Target, a TrbG/VirB9 family P-type conjugative transfer protein from Xylella fastidiosa: DYVVSGSARWKPVRVYNDGRKTIIEMPSKMQQSEAPALLVVHKDASLFKDDETQMVNYRVQDARYIVDTIFDKAILVSGVGSSQQKVTITRGN

Starting binder, a nanobody: EVQLVESGGGLVQPGGSLRLSCAASGYTFSINAMGWYRQAPGKGREFVAAIFSNGTIVYADSVKGRFTISRDNSKNTVYLQMNSLRAEDTAVYYCAAILDGRPGGQYWGQGTQVTVSS

Predicted structure:
């Protein structure tokens, strides 16, 4: 299961996967102008390196993000600079 | 098929600046995001920066405040302005693009070498 942390009003309401891809369900009233960008964060195998952020293939349909991979951690980011909002999705056990 | 062509690499002294460019062509889908990765000798490929079609920009912590990504939508070109360069920025820099609506739609350029040395 997934843990979603962050305070943005577009915070996901549900996250799940089907063994091949991940579905992120956003609030049904989310405006298109609010739709955040998605990046996946890989855990580094090395104990001495920070996590690595990566762009991944995804598409947005009807307030759902359809992500072509299963991830352990991802971020949703909207905006730039000091007004940027970020929500983190972490897969639990 | 999608082609990404990087340019602007070279040799520069520590503290110097370079501007990389990446032009995208040969596609029939909208570009969702373009960005930069880098790979130093003997290391894995590391995310540097990305710009998304909605205007959102993300930087790796190691480059925040020194690098600026921007895009010219009329040319499907992304730029990476690299300032205050350090020896640890030495790497081959790769452009990457994610196309909207395509399964497996992540594409890579051939890379451009950036070397920061006295």
């Amino acid at each position: 299961d997934y843990v979603v942390s962050g305070s943005a009003r577009w915070k996901p309401v549900r996250v799940y996967n089907d063994g091949r891809k991940t579905i992120i369900e956003m609030p049904s009233k989310m405006q298109q102008s609010e739709a955040p960008a998605l990046l996946v964060v890989h855990k580094d195998a090395s104990l001495f390196k920070d996590d690595e952020t990566q762009m991944v293939n995804y598409r947005v349909q009807d307030a759902r993000y359809i992500v072509d991979t299963i991830f352990d951690k991802a971020i949703l980011v909207s905006g730039v600079g000091s007004s940027q909002q970020k929500v983190t999705i972490t897969r639990g056990n | 098929e999608v082609q990404l062509v990087e340019s602007g690499g070279g040799l520069v002294q520590p503290g110097g600046s370079l501007r990389l460019s990446c032009a995208a062509s040969g596609y029939t889908f909208s570009i969702n995001a373009m960005g930069w990765y880098r790979q130093a000798p003997g290391k894995g490929r590391e995310f540097v920066a990305a710009i998304f079609s909605n205007g959102t920009i993300v930087y790796a912590d190691s480059v925040k405040g020194r690098f600026t990504i921007s895009r010219d939508n009329s040319k499907n070109t992304v730029y990476l302005q690299m300032n205050s360069l350090r020896a640890e920025d030495t790497a081959v820099y790769y452009c990457a693009a994610i196309l909207d609506g395509r399964p497996g739609g992540q594409y890579w350029g051939q890379g451009t070498q950036v070397t920061v040395s006295s």

The site spans target loop residues such as Met55 to Tyr58 and a hydrophobic strand patch of Ala37, Leu39 and Val77. At the start, the binder's CDR2 covers the patch, while CDR3 and the framework meet the loop. Numbering runs sequentially along each chain, without an antibody scheme. The structures and binding effects here, however plausible, are computed and not measured. Each mutant changes the binder and is compared with the parent sequence, the best design so far.

Does Ile98Thr improve the binder's predicted affinity? Yes, it improves, and this mutant becomes the parent sequence. In CDR3, threonine keeps isoleucine's contacts with target Met55 and Val56 and adds Asn57. The binder's framework also gains hydrogen bonds to target Leu47 and Thr53, though a few contacts elsewhere go. A smaller, partly polar side chain may sit more easily against this loop.

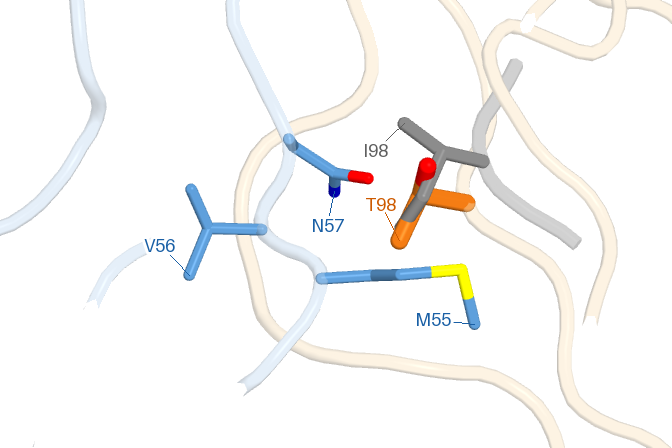
Ile98Thr beside target Met55, Val56 and Asn57, with the old side chain gray, the new one orange and the target's residues blue. Dashes in these pictures mark polar contacts in a single prediction; some don't hold up in repeat predictions, and the text doesn't count them.

Should the Thr56Ile mutant bind worse than the parent sequence? No, it is predicted to bind better, and the change is kept. This CDR2 position still rests on target Ala37 and Val77 and now reaches Pro36. Replacing a hydroxyl with hydrocarbon probably suits these nonpolar neighbors.

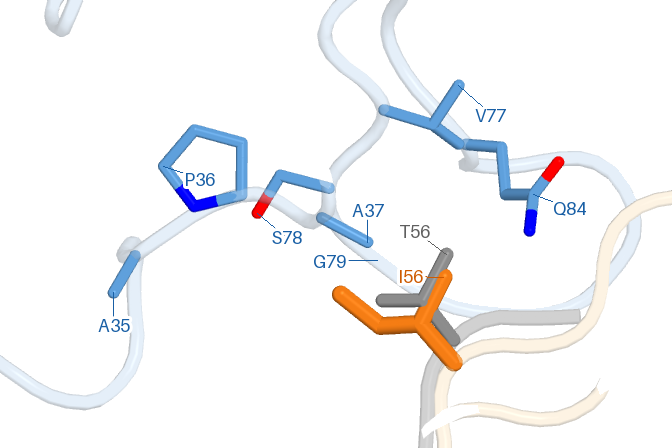
Thr56Ile with target Pro36, Ala37 and Val77.

Does Asn32Tyr + Leu99Tyr + Pro103Lys impair binding? Yes, predicted binding is badly impaired. In CDR1, position 32 loses its contact with target Tyr58. In CDR3, position 99 loses its backbone hydrogen bond to target Asn57, and Lys103 finds no lasting partner. The blame cannot be divided among the three.

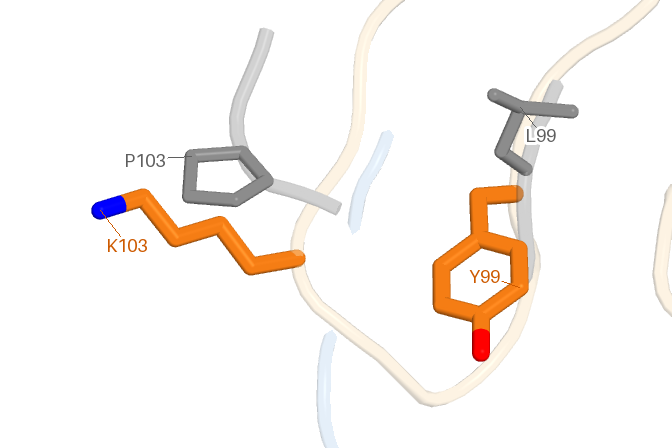
Pro103Lys and Leu99Tyr, with the old binder superposed on the new pose and no target residue near enough to draw.

Would Ala50Tyr + Thr98Asp raise affinity? No, predicted affinity drops sharply, and the complex cannot be modelled reliably. Both original residues lie against target Met55. A bulky ring could crowd it, and a carboxylate could be costly to bury there, but neither change is tested alone.

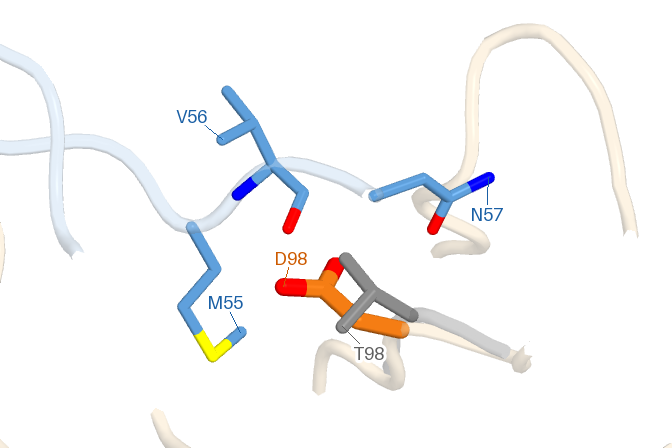
Thr98Asp near target Met55, Val56 and Asn57, with the mutant superposed on the earlier design's pose.

Is Val58Ala expected to bind worse than the parent sequence? Yes, worse. The CDR2 valine sits against target Leu39 and Val77, whereas alanine only grazes Leu39. Removing two methyl groups probably leaves the hydrophobic patch poorly covered.

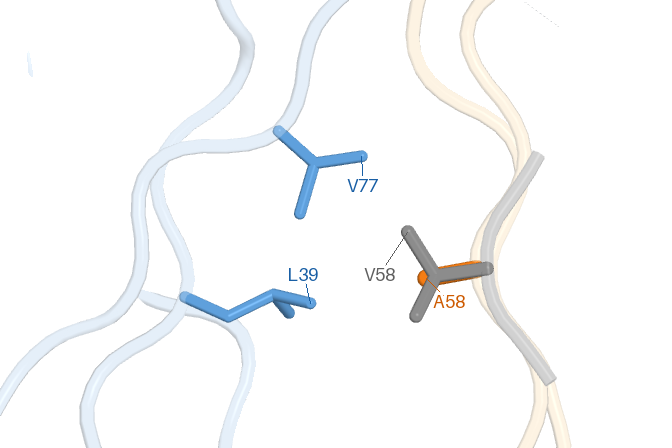
Val58Ala with target Leu39 and Val77.

Does Ala96Phe weaken binding? Yes, predicted binding is much weaker. At the base of CDR3, alanine hardly reaches target Met55, while phenylalanine presses against it. However, binder Glu46 loses its salt bridge to target Lys49, and binder Gln106 its hydrogen bond to the target's Met55 backbone. The ring may be too large to fit without disturbing its neighbors.

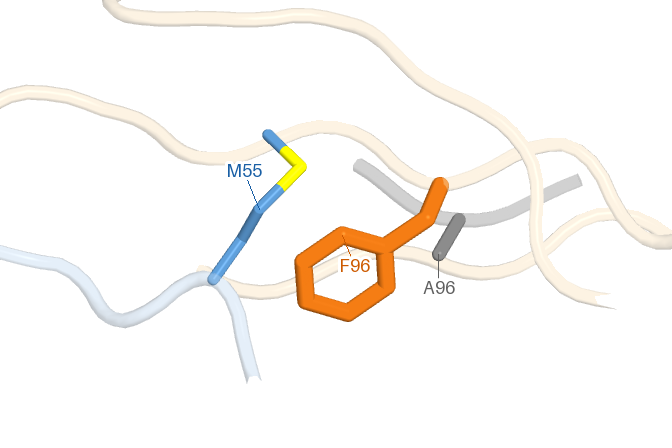
Ala96Phe with target Met55.

Can Ala50Gly improve affinity? No, predicted affinity drops. Alanine's methyl group, in CDR2, touches target Met55, and glycine all but loses that contact. Even this small piece of packing seems useful, although glycine's flexibility could also contribute.

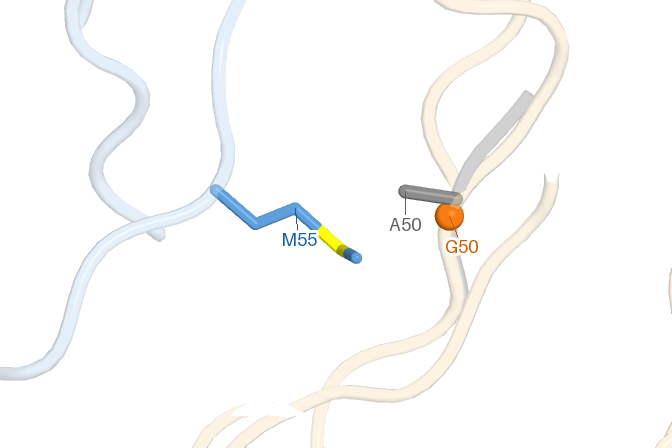
Ala50Gly with target Met55.

Should Ile56Thr + Leu99Ala + Gln106Asn bind worse than the parent sequence? Yes, the prediction is far worse, with no dependable binding arrangement. The mutant undoes the helpful isoleucine and shortens two CDR3 residues: Leu99, whose backbone bonds to target Asn57, and Gln106, which contacts target Met55. Their separate costs are unknown.

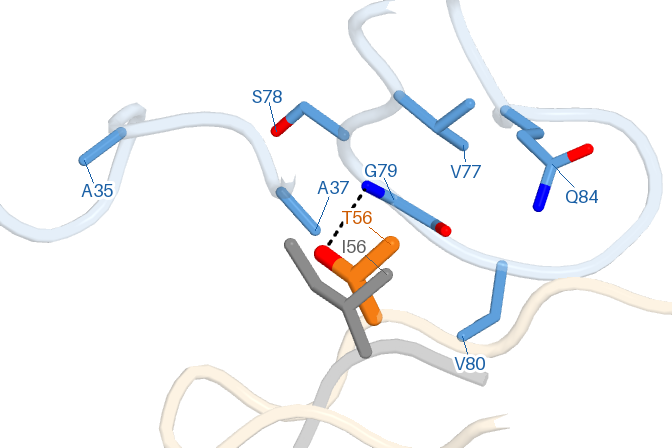
Ile56Thr with target Ala37, Val77 and Gly79.

Does Ile57Thr impair binding? No; predicted binding is left about the same, and the parent sequence stays. This CDR2 position hydrogen-bonds to target Gln84 through its backbone, which either residue can do. That likely explains the tolerance.

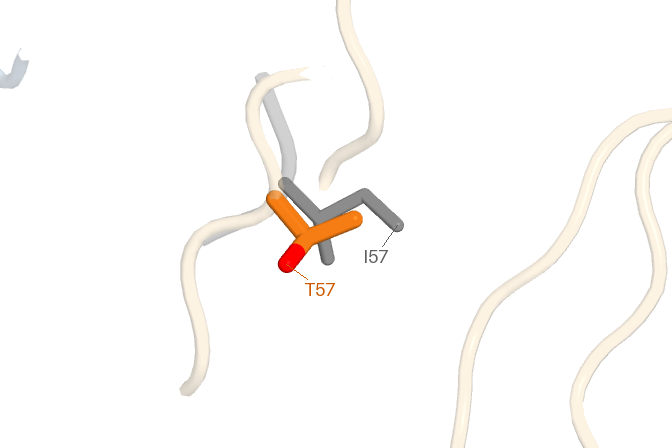
Ile57Thr, with no target residue near enough to draw.

Does Thr98Leu increase affinity? No, predicted affinity falls. Leucine touches the same target residues, Met55, Val56 and Asn57, but binder Tyr37 and Arg45 lose their hold on target Leu47 and Phe48. Like isoleucine before it, the larger hydrophobic side chain may keep the framework from settling against the target.

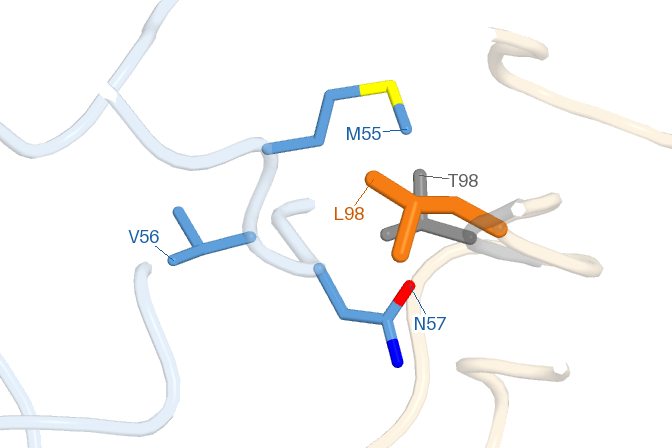
Thr98Leu with target Met55, Val56 and Asn57.

Would Asn54Gly + Val58Ala + Gln106Asn bind worse than the parent sequence? Yes, far worse by prediction, and its placement on the target is uncertain. In the parent sequence, CDR2's Asn54 only brushes target Ala35, Val58 covers the hydrophobic patch, and Gln106 bonds to the target's Met55 backbone. Val58Ala is unfavorable alone, so the other changes may deepen its cost.

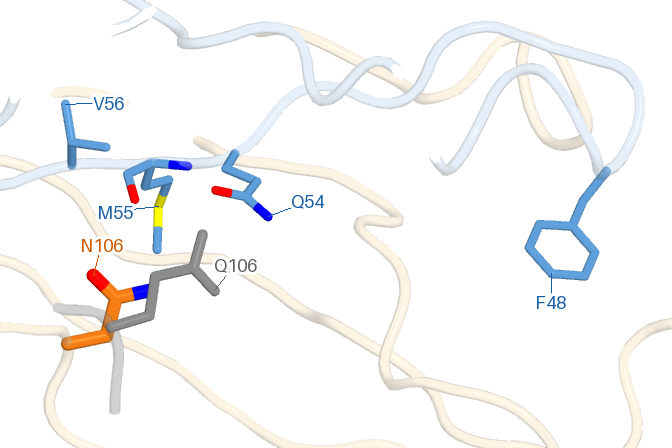
Gln106Asn with target Phe48, Gln54, Met55 and Val56.

Is binding impaired by Ile56Thr + Thr98Ile + Leu99Ala? Yes, predicted binding suffers greatly. Both earlier gains are reversed. Position 56 no longer reaches target Pro36, position 99 loses its backbone bond to target Asn57, and the framework again lets go of target Leu47 and Phe48. Alanine has the same backbone groups as leucine, so the lost bond suggests a shift in CDR3.

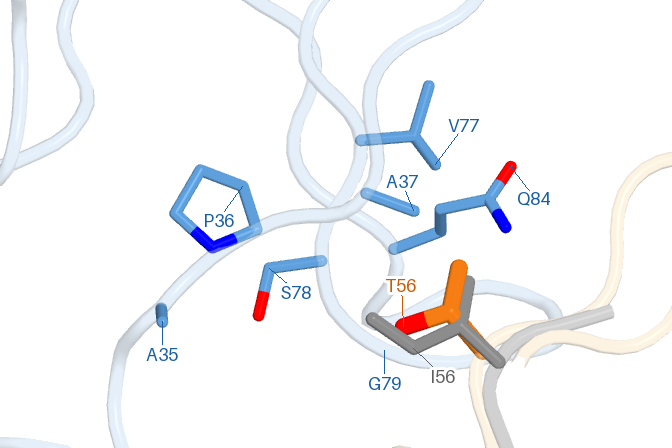
Ile56Thr with target Pro36, Ala37 and Val77.

Does Phe52Trp + Gly101Asp + Gln106Met improve affinity? Yes, predicted affinity improves, and all three enter the parent sequence. In CDR2, tryptophan lays a larger ring on the same target residues, Ala37 and Leu39. Met106 gives up glutamine's hydrogen bond but touches target Phe48 as well as Met55, while CDR3's Asp101 only skims target Asn57 and Arg59. Better hydrophobic packing is a plausible cause, though no change is isolated.

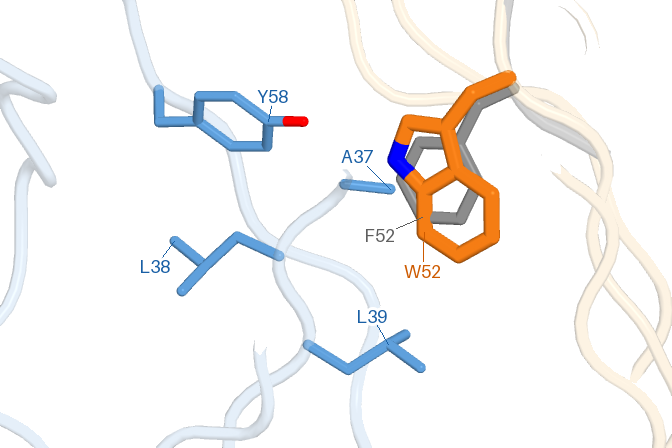
Phe52Trp with target Ala37, Leu38, Leu39 and Tyr58.

Should Asn32Arg bind worse than the parent sequence? No, it is predicted to bind about the same, and it is not kept. Asparagine here makes only glancing contact with target Val56 and Tyr58, whereas arginine lies against Tyr58 and hydrogen-bonds to its backbone. The cost of immobilizing a long side chain may offset the new contacts.

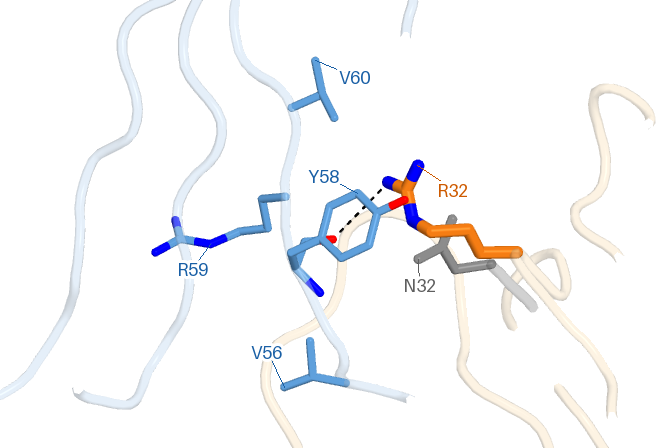
Asn32Arg with target Val56, Tyr58 and Arg59.

Does Phe29Ser + Asp100Ser impair binding? No, it improves predicted binding, and both changes are carried forward. Position 29 in CDR1 has no stable target contact before or after, and position 100 in CDR3 stays at the fringe, near target Arg59. Binder Asn32 gains a hydrogen bond to target Tyr58, and the backbone of binder Gly104 gains one to target Asn57. The changed residues' own contacts do not explain the gain; the loops may settle differently.

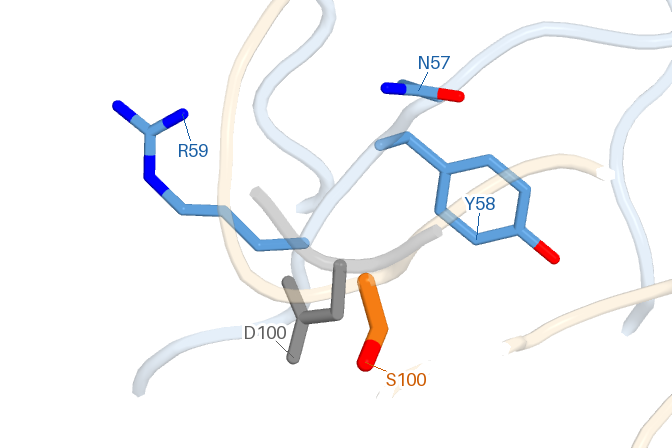
Asp100Ser with target Asn57, Tyr58 and Arg59.

Would Trp52Phe + Thr98Ile + Leu99Val improve affinity? No, predicted affinity drops steeply. Phenylalanine still covers target Ala37 and Leu39 but cannot replace the hydrogen bond that tryptophan now makes to target Tyr58. Val99 loses leucine's backbone bonds to target Asn57 and Tyr58. Ile98 keeps threonine's contacts but restores a residue already disfavored. All three may contribute.

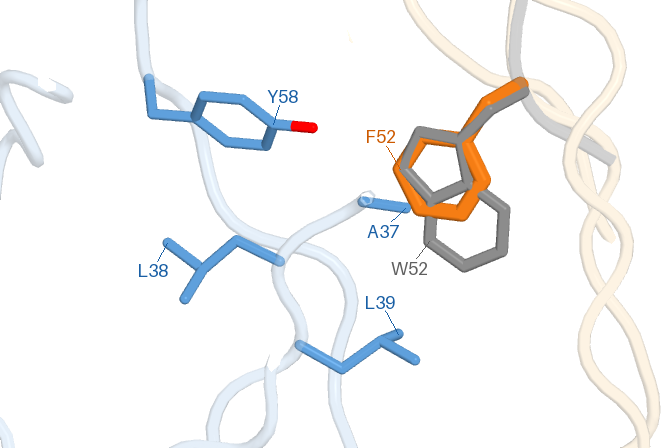
Trp52Phe with target Ala37, Leu38, Leu39 and Tyr58.

Is Ile56Lys expected to bind worse than the parent sequence? Yes, far worse, and no trustworthy model of the complex emerges. Isoleucine nestles among target Pro36, Ala37 and Val77. These nonpolar side chains would probably do little to compensate for burying lysine's charge.

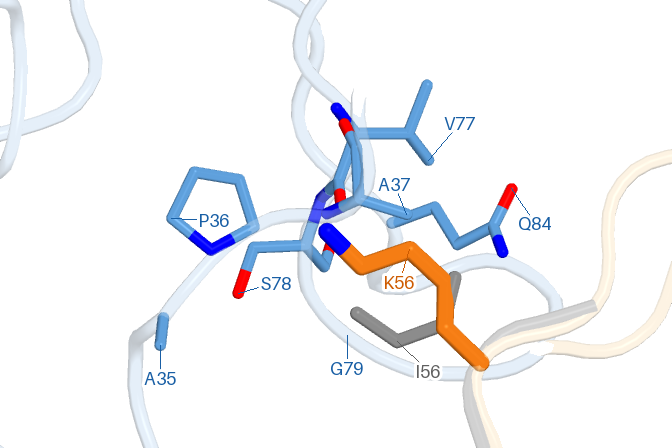
Ile56Lys near target Pro36, Ala37 and Val77, with the mutant superposed on the earlier design's pose.

Does Ile56Leu + Ala97Met + Ser100Arg harm binding? Yes, predicted binding is severely impaired, and the docking is unreliable. Leucine branches differently from the isoleucine on the hydrophobic patch, methionine adds bulk to CDR3 near target Met55, and arginine brings positive charge near target Arg59. Any of these could be responsible.

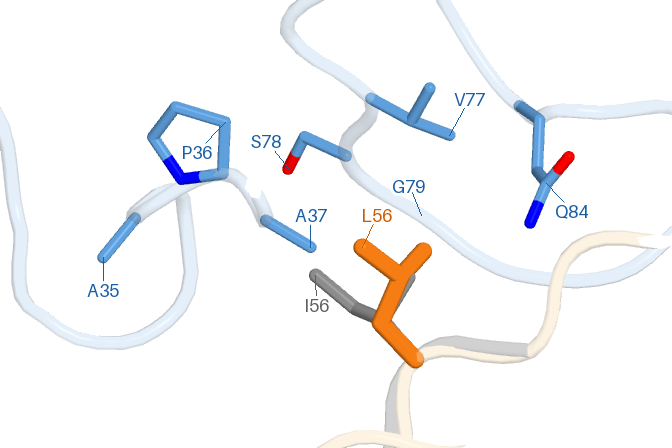
Ile56Leu near target Pro36, Ala37 and Val77, with the mutant superposed on the earlier design's pose.

Does Asn32His + Gly35Ala improve affinity? No, predicted affinity is much lower. Histidine preserves the hydrogen bond to target Tyr58, and CDR1's Ala35 meets target Met55 more firmly than glycine does. Yet binder Tyr37 loses packing against target Phe48 and Met55, and binder Arg45 loses its backbone bond to target Leu47. Crowding around the methionine is possible, but the two changes are not separated.

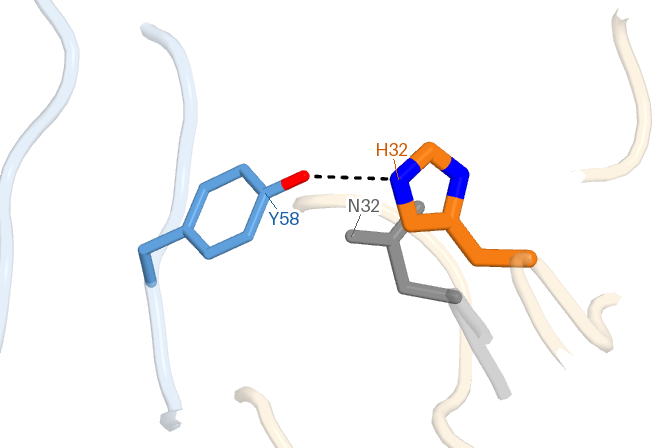
Asn32His with target Tyr58.

The best design overall carries Phe29Ser + Phe52Trp + Thr56Ile + Ile98Thr + Asp100Ser + Gly101Asp + Gln106Met. It is predicted to bind far better than the starting binder, with a confidently modelled interface.

Final binder: EVQLVESGGGLVQPGGSLRLSCAASGYTSSINAMGWYRQAPGKGREFVAAIWSNGIIVYADSVKGRFTISRDNSKNTVYLQMNSLRAEDTAVYYCAATLSDRPGGMYWGQGTQVTVSS

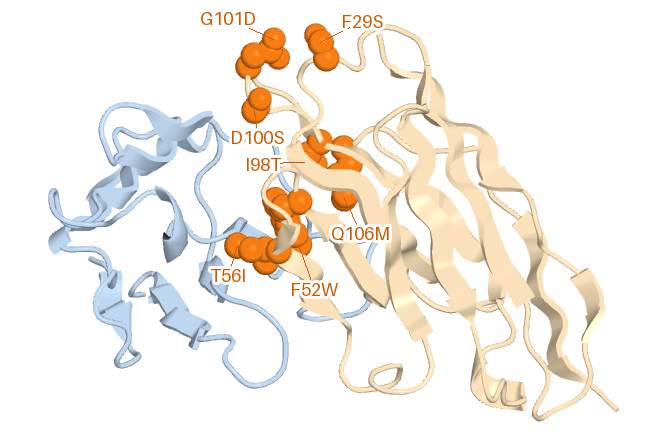
The whole final complex, with the target pale blue, the binder pale orange and side chains that differ from the start as orange spheres.

Against this target, the predictions favor hydrophobic cover for its Pro36, Ala37, Leu39 and Val77. The binder supplies this with Ile56, Val58 and Trp52, which also hydrogen-bonds to target Tyr58. Around target Met55, they favor a close fit of small binder residues: alanine at 50 and 96, and threonine at 98. Binder Met106 bridges target Met55 and Phe48, although its benefit, like that of Trp52, is seen only in combination.

The favored designs also keep CDR3's backbone bonds to target Asn57 and Tyr58, and every mutant replacing binder Leu99 fares poorly, always alongside other changes. Binder Tyr37, Arg45, Glu46 and Trp108 hold the target loop from Leu47 to Lys49, while binder position 57 tolerates threonine and position 32 arginine. The predictions argue against lysine at binder position 56, trimming 50 or 58, and adding bulk at 96 or 98, where a contact gained or kept can come at the cost of the framework's grip.